Biochemist: A serine at the start of a helix sits amid the heavy-chain contacts of our antibody Fv. It belongs to the target, a bacterial carrier domain-containing protein.

The target is: MDIKEKLAALEDMMELDAGTLTPETLLSDIEEWDSLSALSYVVMMKDDFGKKVTGDVVRGFKTVKDIMDTME

The starting antibody is: VH: EVQLVQSGAEVKKPGESLKISCKGSGYNFEDYLIGWVRQMPGKGLEWMGDIVAFDDGTTYSEKFKVQVTISADKSISTAYLQWSSLKASDTAMYYCARAGEQYYSGMYGYLDYWGQGTLVTVSS VL: DIVMTQTPLSLSVTPGQPASISCRSSQSLLRRDGGNALHWYLQKPGQSPQLLIYKASDRFSGVPDRFSGSGSGTDFTLKISRVEAEDVGVYYCSQNKRSPRTFGQGTKVEIK

In silico complex, binder last:
């Protein structure tokens, strides 16, 4: 997936309008990045990327880019 | 046979601390969200906040985020709701409930299984 | 916050008769996948709440088919085609389209 596709997938997962996110956006600034969104991300990684993501990895996320870098 | 079993009723005085528990069984505990819901006597339901034990990520209702602490211990499949200093106005029934789905498409987070409730009575 | 408004707040029904409960949200609950983040719960006397209907119209496991949900966007309805004694309690609609998750005031259903 390219950068635009990754951003669109994350915007869709969090029910955000297109163009809301940038790679530099802080997750702490996104109200929609909550416990349920984090769980949705873990399931997306399993279903769409065949990856099992650990809690340590998710706890380390600070920016949207940190999430995007795992989506491969 | 998903089950959420809560700790027993509590009778406390104002100013005392309290930690109540919610133990999940019959599913992978860390893969689901546990939420806490308050019901004041004769009143409706209020969402307080939740936790996913997977990453210990919490979300709080603004009303409750300075009032309580939500935590979990995934090694024993248990979520907790905790007060450092109880008030008489904390007298209520407290429910835990589970949310989540195994498939990503359309994860809606409805509360599918509920604990039996923990009655907390705070009186002088 | 999204405000959830239920009508009526109280309903007295003769056994075997239908019942209908309305739930209105202050904002659309429609998600991009076409589903609605609207769920119905029943709290029977002395019991914890239980899930009845999720995503506006899907019955949860074990819920009898006399319960049905409908609606989209801001207007939703729960129907009980023939009320039975075991259906008494308080019915709540709830949304989780936006944080914080909120509930309607509840509709108390009693047998006449």
């Amino acid at each position: 997936m390219d950068i635009k596709e990754k951003l669109a997938a994350l915007e869709d997962m969090m029910e955000l309008d297109a163009g809301t996110l940038t790679p530099e956006t802080l997750l702490s600034d996104i109200e929609e990045w909550d416990s349920l969104s984090a769980l949705s991300y873990v399931v997306m990684m399993k279903d769409d990327f065949g990856k099992k993501v650990t809690g340590d990895v998710v706890r380390g996320f600070k920016t949207v880019k940190d999430i995007m870098d795992t989506m491969e | 046979e998903v089950q959420l079993v809560q700790s027993g009723a509590e009778v406390k005085k104002p100013g005392e601390s309290l930690k109540i528990s919610c133990k999940g069984s019959g599913y992978n505990f860390e893969d689901y969200l546990i939420g806490w819901v308050r019901q004041m006597p004769g009143k409706g339901l209020e969402w307080m906040g939740d936790i996913v034990a997977f990453d210990d990520g919490t979300t709080y209702s603004e009303k409750f985020k300075v009032q309580v602490t939500i935590s979990a211990d995934k090694s024993i499949s248990t979520a907790y709701l905790q007060w450092s200093s109880l008030k008489a106005s904390d007298t209520a029934m407290y429910y835990c409930a589970r949310a989540g789905e195994q498939y990503y498409s359309g994860m809606y987070g409805y509360l599918d299984y509920w604990g039996q409730g923990t009655l907390v009575t705070v009186s002088s | 916050d999204i405000v959830m408004t239920q009508t009526p707040l109280s309903l007295s029904v003769t056994p075997g008769q239908p019942a209908s409960i309305s739930c209105r949200s202050s904002q659309s609950l429609l998600r991009r996948d076409g589903g609605n983040a609207l769920h119905w719960y029943l709290q029977k006397p002395g019991q914890s709440p239980q899930l009845l209907i999720y995503k506006a119209s899907d019955r949860f496991s074990g819920v009898p088919d006399r319960f049905s949900g409908s609606g989209s966007g801001t207007d939703f309805t729960l129907k009980i085609s023939r009320v039975e004694a075991e259906d008494v309690g308080v019915y709540y609609c709830s949304q989780n389209k936006r944080s914080p998750r909120t509930f309607g005031q509840g509709t108390k259903v009693e047998i006449k």

Structural biologist: That is target S35. HC and LC mark the antibody's heavy and light chains, each numbered sequentially, and unmarked residues are the target's. None of these antibodies has been made or assayed, so structures and outcomes alike are computed.

Biochemist: HC I51->H with LC R31->A: good or bad idea for binding?

Structural biologist: Bad idea; predicted binding drops sharply. In CDR-L1, LC R31 forms a salt bridge with target E15 that alanine cannot make, while HC I51 in CDR-H2 only grazes S35. The mutant has no reliable pose, and either replacement could be responsible.

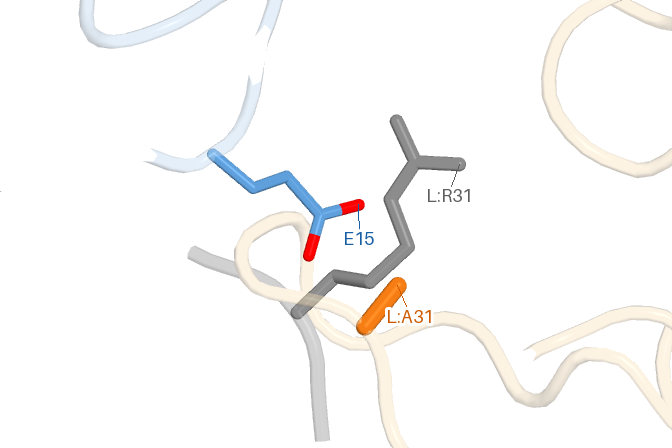
LC R31->A beside target E15, with the old side chain gray, the new one orange and target residues blue. Each close-up shows one of several predicted models, with close polar atoms joined by dashes; some don't hold up in repeat predictions, and the text doesn't count them.

Biochemist: Is it correct that HC G57->F with LC R32->S outperforms the running best?

Structural biologist: Correct, it is predicted to, and both replacements carry forward. HC G57 in CDR-H2 offers a backbone hydrogen bond to S35, whereas phenylalanine lies against W33, D34, S35 and A38, plausibly burying more surface. LC S32 trades arginine's salt bridge with D12 for hydrogen bonds to D12 and E15. Neither gets sole credit.

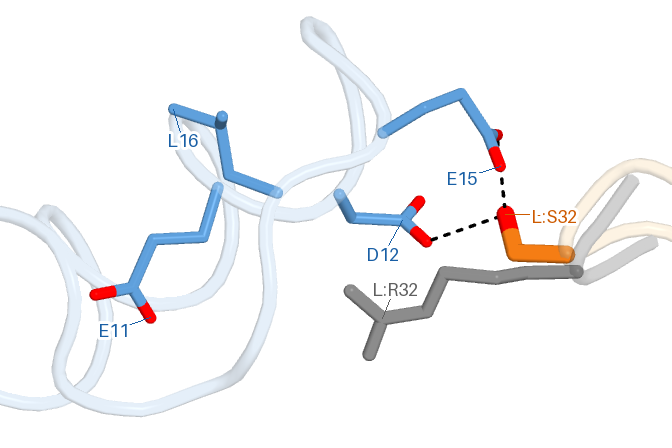
LC R32->S near target D12, E15 and L16.

Biochemist: Does HC L33->K with HC G106->R reduce binding?

Structural biologist: Yes, greatly, in the prediction. HC L33 in CDR-H1 rests on S35, L36 and L39, a mostly hydrophobic patch that probably disfavors lysine's charge. HC G106 in CDR-H3 has no lasting contact. The mutant cannot be placed with confidence.

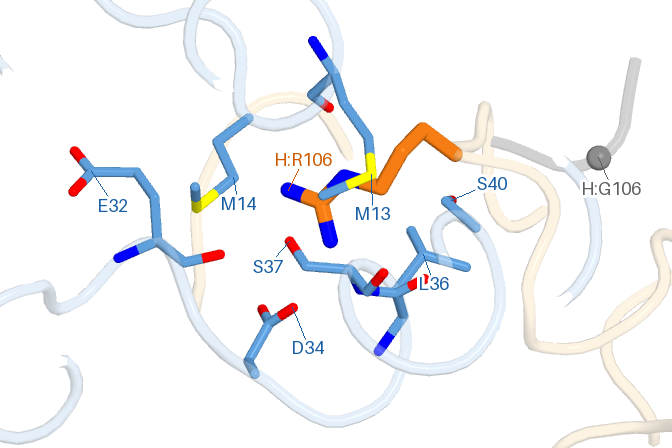
HC G106->R, laid onto the earlier pose, near target M13, D34 and L36.

Biochemist: Does HC D55->R with HC Y108->F enhance affinity?

Structural biologist: No, predicted affinity is much diminished. HC D55 in CDR-H2 touches target G55 and V58 and has a backbone hydrogen bond with R59, whose charge might repel an arginine. HC Y108 in CDR-H3 only brushes L36. No dependable pose emerges to check that explanation.

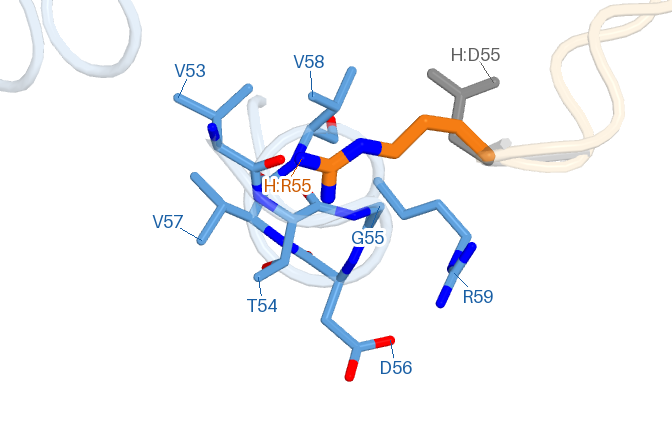
HC D55->R, laid onto the earlier pose, near target G55, V58 and R59.

Biochemist: How does LC S32->P with LC N96->V fare?

Structural biologist: Far worse, as modelled. Proline has neither a hydroxyl nor a backbone NH, and the serine's hydrogen bonds to D12 and E15 vanish, which may explain the loss. LC position 96 in CDR-L3 skims L36 with either side chain.

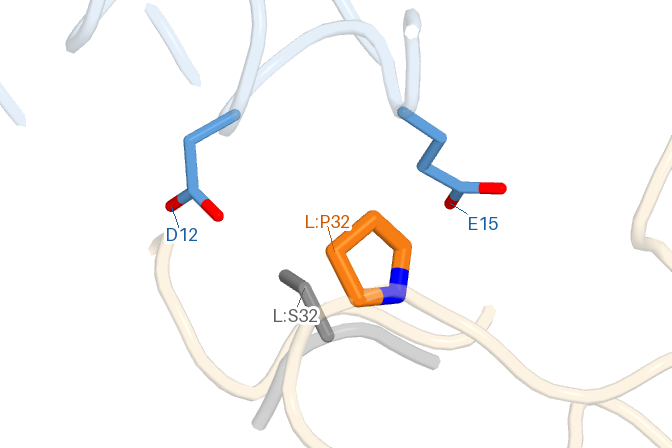
LC S32->P beside target D12 and E15.

Biochemist: Does HC F57->Q with LC R98->W leave affinity intact?

Structural biologist: No, predicted affinity drops steeply, and the pose is uncertain. The ring covering W33, D34, S35 and A38 is gone. LC R98 in CDR-L3 hardly reaches E32, but a bulky tryptophan there could also hurt.

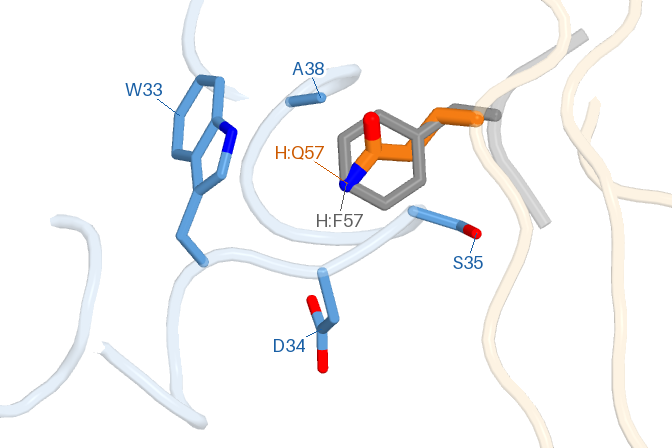
HC F57->Q beside target W33, D34, S35 and A38.

Biochemist: HC D55->Q with HC F57->S: good idea or bad?

Structural biologist: Bad; modelled binding drops. HC Q55 gains a hydrogen bond to the S35 backbone and contact with A38, but HC S57 offers only a backbone hydrogen bond to S35. The polar contacts apparently do not repay the lost packing.

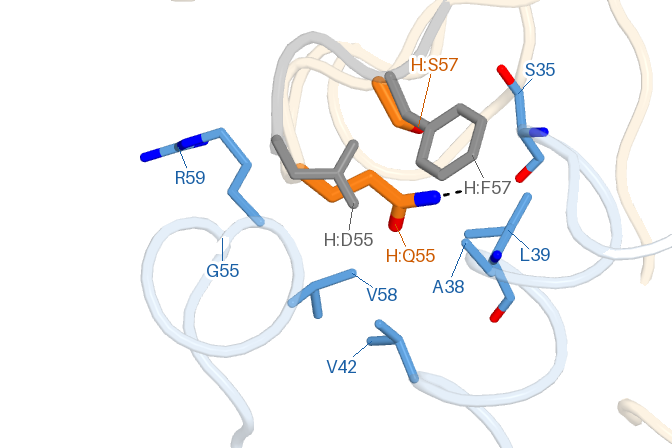
HC D55->Q and HC F57->S near target S35, A38, V58 and R59.

Biochemist: Would it be correct to say HC D50->Y with HC V52->A beats the running best?

Structural biologist: No, it is predicted to underperform badly. In CDR-H2, HC D50 hydrogen-bonds to S35, and HC V52 sits against S35 and L39. Both new side chains scarcely meet S35, and a new salt bridge from LC R101 to D34 seems insufficient compensation.

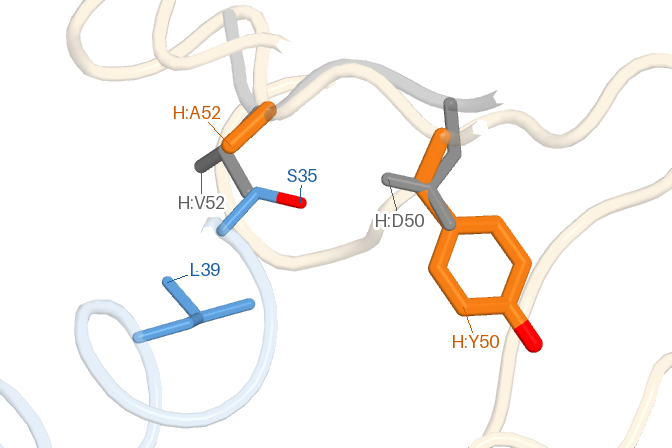
HC D50->Y and HC V52->A beside target S35 and L39.

Biochemist: Does HC D55->F with HC F57->R reduce binding?

Structural biologist: Yes, the computed loss is large. HC F55 reaches A38, L39 and V42, and HC R57 hydrogen-bonds to the W33 and D34 backbone. However, HC L33, HC F54 and HC T59 lose packing with S35, V42 and D34 respectively, so the larger side chains may unsettle their neighbors.

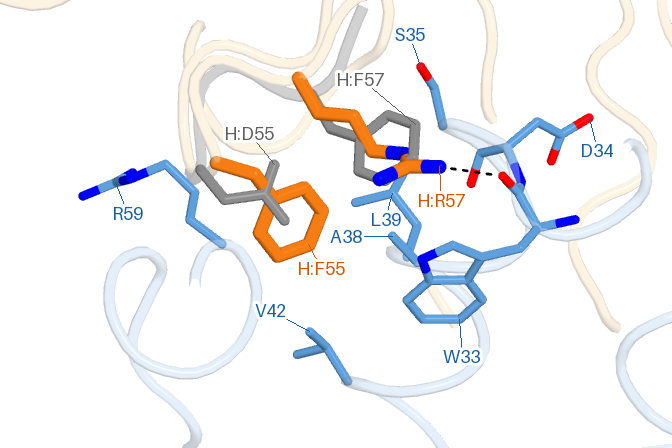
HC D55->F and HC F57->R near target W33, D34, A38 and V42.

Biochemist: Does the HC L33->F, HC F54->Y mutant show enhanced affinity?

Structural biologist: No, expected affinity is greatly diminished. HC L33 fits against S35, L36 and L39, and HC F54 in CDR-H2 against V42, T54 and G55. Both replacements add bulk, so crowding is possible, though there is no trustworthy pose to show it.

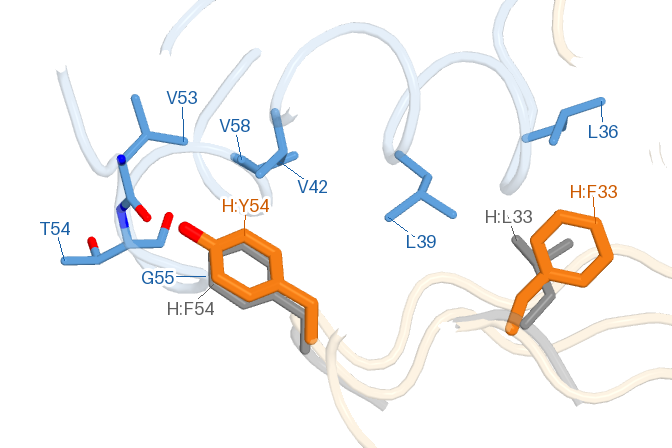
HC L33->F and HC F54->Y, laid onto the earlier pose, near target L36, L39 and V42.

Biochemist: How does HC M107->I with HC L111->F compare with the running best?

Structural biologist: It fares better in the prediction, and both CDR-H3 replacements stay. HC M107 leans on S40, whereas isoleucine meets L36, L39 and V43, a natural match for a branched hydrocarbon. HC D56 also gains a salt bridge with R59. HC position 111 makes no steady contact either way, but could help indirectly.

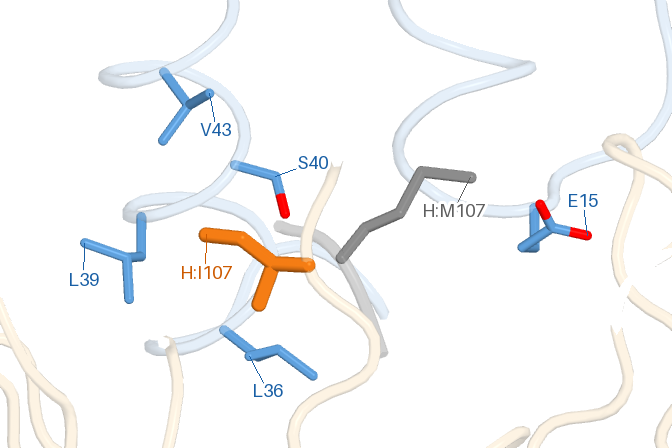
HC M107->I beside target L36, L39, S40 and V43.

Biochemist: Does HC F54->E with HC D55->V leave affinity unchanged?

Structural biologist: No, predicted affinity actually increases, making this the running best. HC E54 largely gives up the ring's packing, while HC V55 adds V42 and V53 to its contacts with G55 and V58. In CDR-H1, HC E30 gains salt bridges with K46 and K52, and HC D31 with K46. These gains may outweigh the contacts that LC K97 and LC R98 lose with E15.

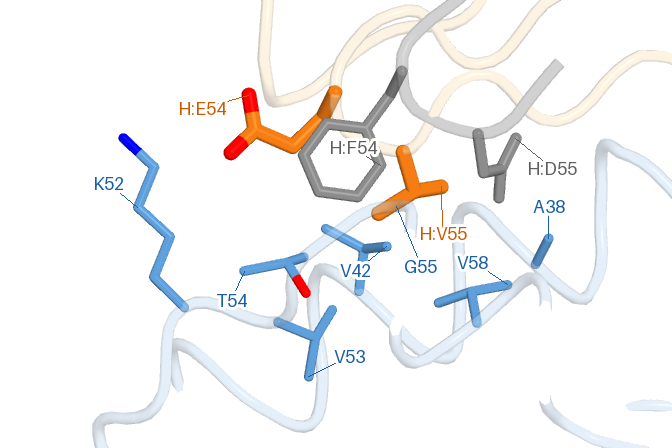
HC F54->E and HC D55->V near target V42, K52, V53 and V58.

Biochemist: Is HC D50->Y with HC F57->I a good or bad idea?

Structural biologist: Bad; predicted binding falls a long way. HC I57 retains A38 and V58 but stops covering W33 and D34, suggesting that hydrophobicity alone is insufficient. HC position 50 only grazes S35 before and after, yet both mutants with tyrosine there do very poorly.

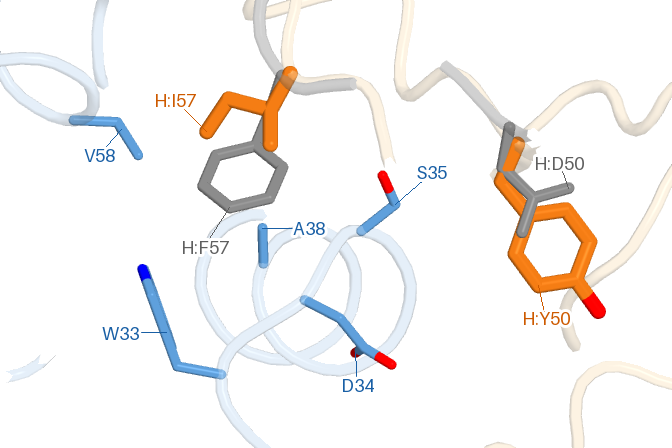
HC D50->Y and HC F57->I near target W33, S35, A38 and V58.

Biochemist: Is it correct that HC F57->N with HC Y108->L outperforms the running best?

Structural biologist: Incorrect; it is predicted to underperform. Asparagine keeps only A38 from the ring's broad footprint, and HC L108 loses a faint touch on L36. The lost ring is the likelier cause, though it is not isolated.

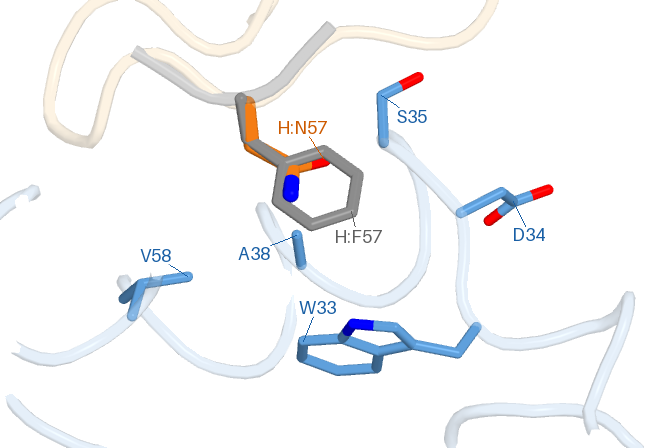
HC F57->N beside target W33, S35, A38 and V58.

Biochemist: Does HC E54->F with HC F57->R weaken binding?

Structural biologist: Yes, severely, as computed. HC F54 regains packing around V42, but the CDR-H1 salt bridges to K46 and K52 disappear. HC R57 still lies along W33, D34 and S35 but leaves A38 and V58, which probably suit a nonpolar partner.

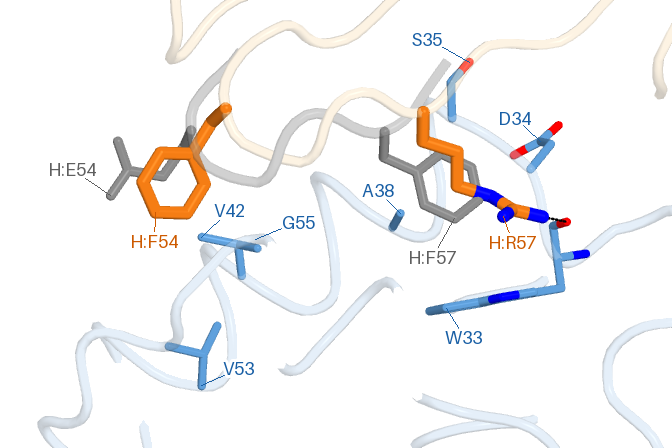
HC E54->F and HC F57->R near target W33, S35, V42 and V53.

Biochemist: Is affinity enhanced by HC E54->D with HC T59->L?

Structural biologist: No, modelled affinity is diminished. HC D54 gains salt bridges with K46 and K52. But HC T59 in CDR-H2 hydrogen-bonds to S35 and its backbone, while leucine merely rests against D34 and S35. Losing the hydroxyl may cost more than the charge pairs return.

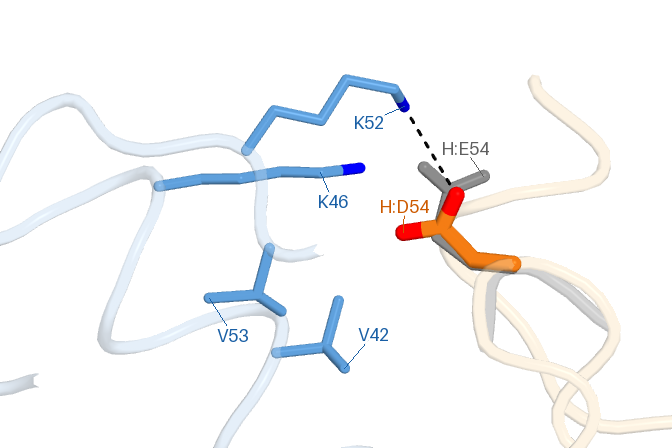
HC E54->D beside target K46 and K52.

Biochemist: How does HC E30->Q with HC I107->M fare?

Structural biologist: About equally, by prediction, so the running best stands. Glutamine forfeits the salt bridges to K46 and K52, while methionine keeps L36 and L39 but loses S40. Those bridges may be worth little, unless the replacements offset each other.

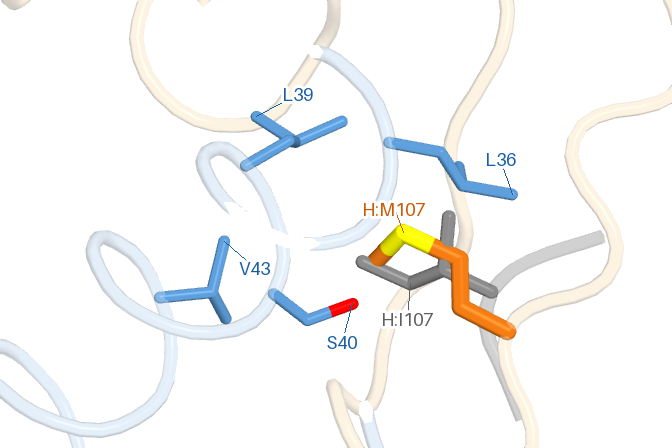
HC I107->M beside target L36, L39, S40 and V43.

Biochemist: Does HC E30->Q with HC F57->H leave affinity intact?

Structural biologist: No, expected affinity drops. HC Q30 again loses the lysine bridges, and histidine keeps W33, S35 and A38 but not D34 or V58. Since the previous mutant tolerates HC Q30, suspicion falls on the smaller, more polar ring.

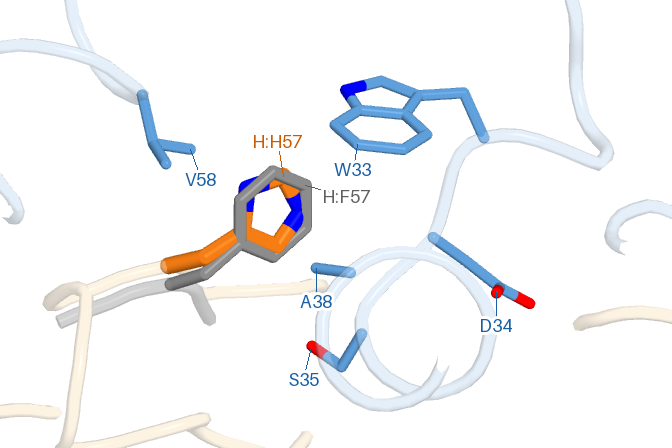
HC F57->H beside target W33, D34, S35, A38 and V58.

Biochemist: Which design is best overall?

Structural biologist: The one carrying HC F54->E, HC D55->V, HC G57->F, HC M107->I, HC L111->F and LC R32->S. It is predicted to bind far better than the start, with a confidently modelled interface.

Its sequence is: VH: EVQLVQSGAEVKKPGESLKISCKGSGYNFEDYLIGWVRQMPGKGLEWMGDIVAEVDFTTYSEKFKVQVTISADKSISTAYLQWSSLKASDTAMYYCARAGEQYYSGIYGYFDYWGQGTLVTVSS VL: DIVMTQTPLSLSVTPGQPASISCRSSQSLLRSDGGNALHWYLQKPGQSPQLLIYKASDRFSGVPDRFSGSGSGTDFTLKISRVEAEDVGVYYCSQNKRSPRTFGQGTKVEIK

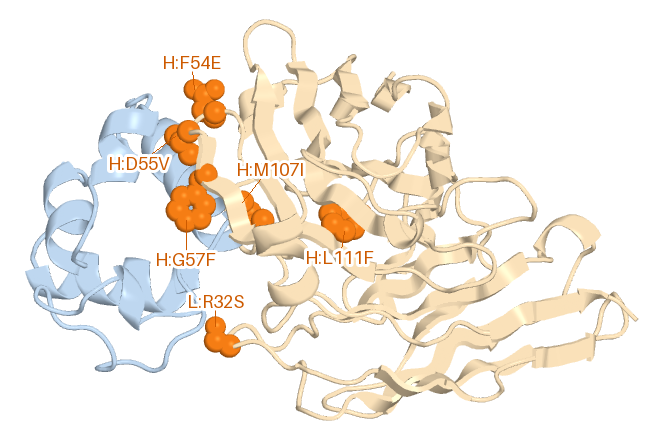
The whole final complex, with the target pale blue, the binder pale orange and side chains that differ from the start as orange spheres.

Biochemist: So what does this target want from a binder?

Structural biologist: The predictions favor enclosing S35, with phenylalanine at HC 57 spanning from W33 to V58 and a hydrogen-bonding threonine at HC 59. They favor moderately sized hydrophobic side chains at HC 33, HC 52 and HC 107 around L36 and L39, valine at HC 55 near V42 and V53, and HC Y104 over V43 and M44.

Around that core, acidic HC E30, HC D31 and HC D56 face target K46, K52 and R59, though the HC E30 charge may be dispensable, while LC R31 and LC S32 hold E15. Because the replacements come in pairs, individual preferences remain inferences. On that footing, the predictions argue against giving up HC F57, adding bulk or charge at HC 33, placing tyrosine at HC 50, or removing the polar contacts of HC T59, LC R31 and LC S32.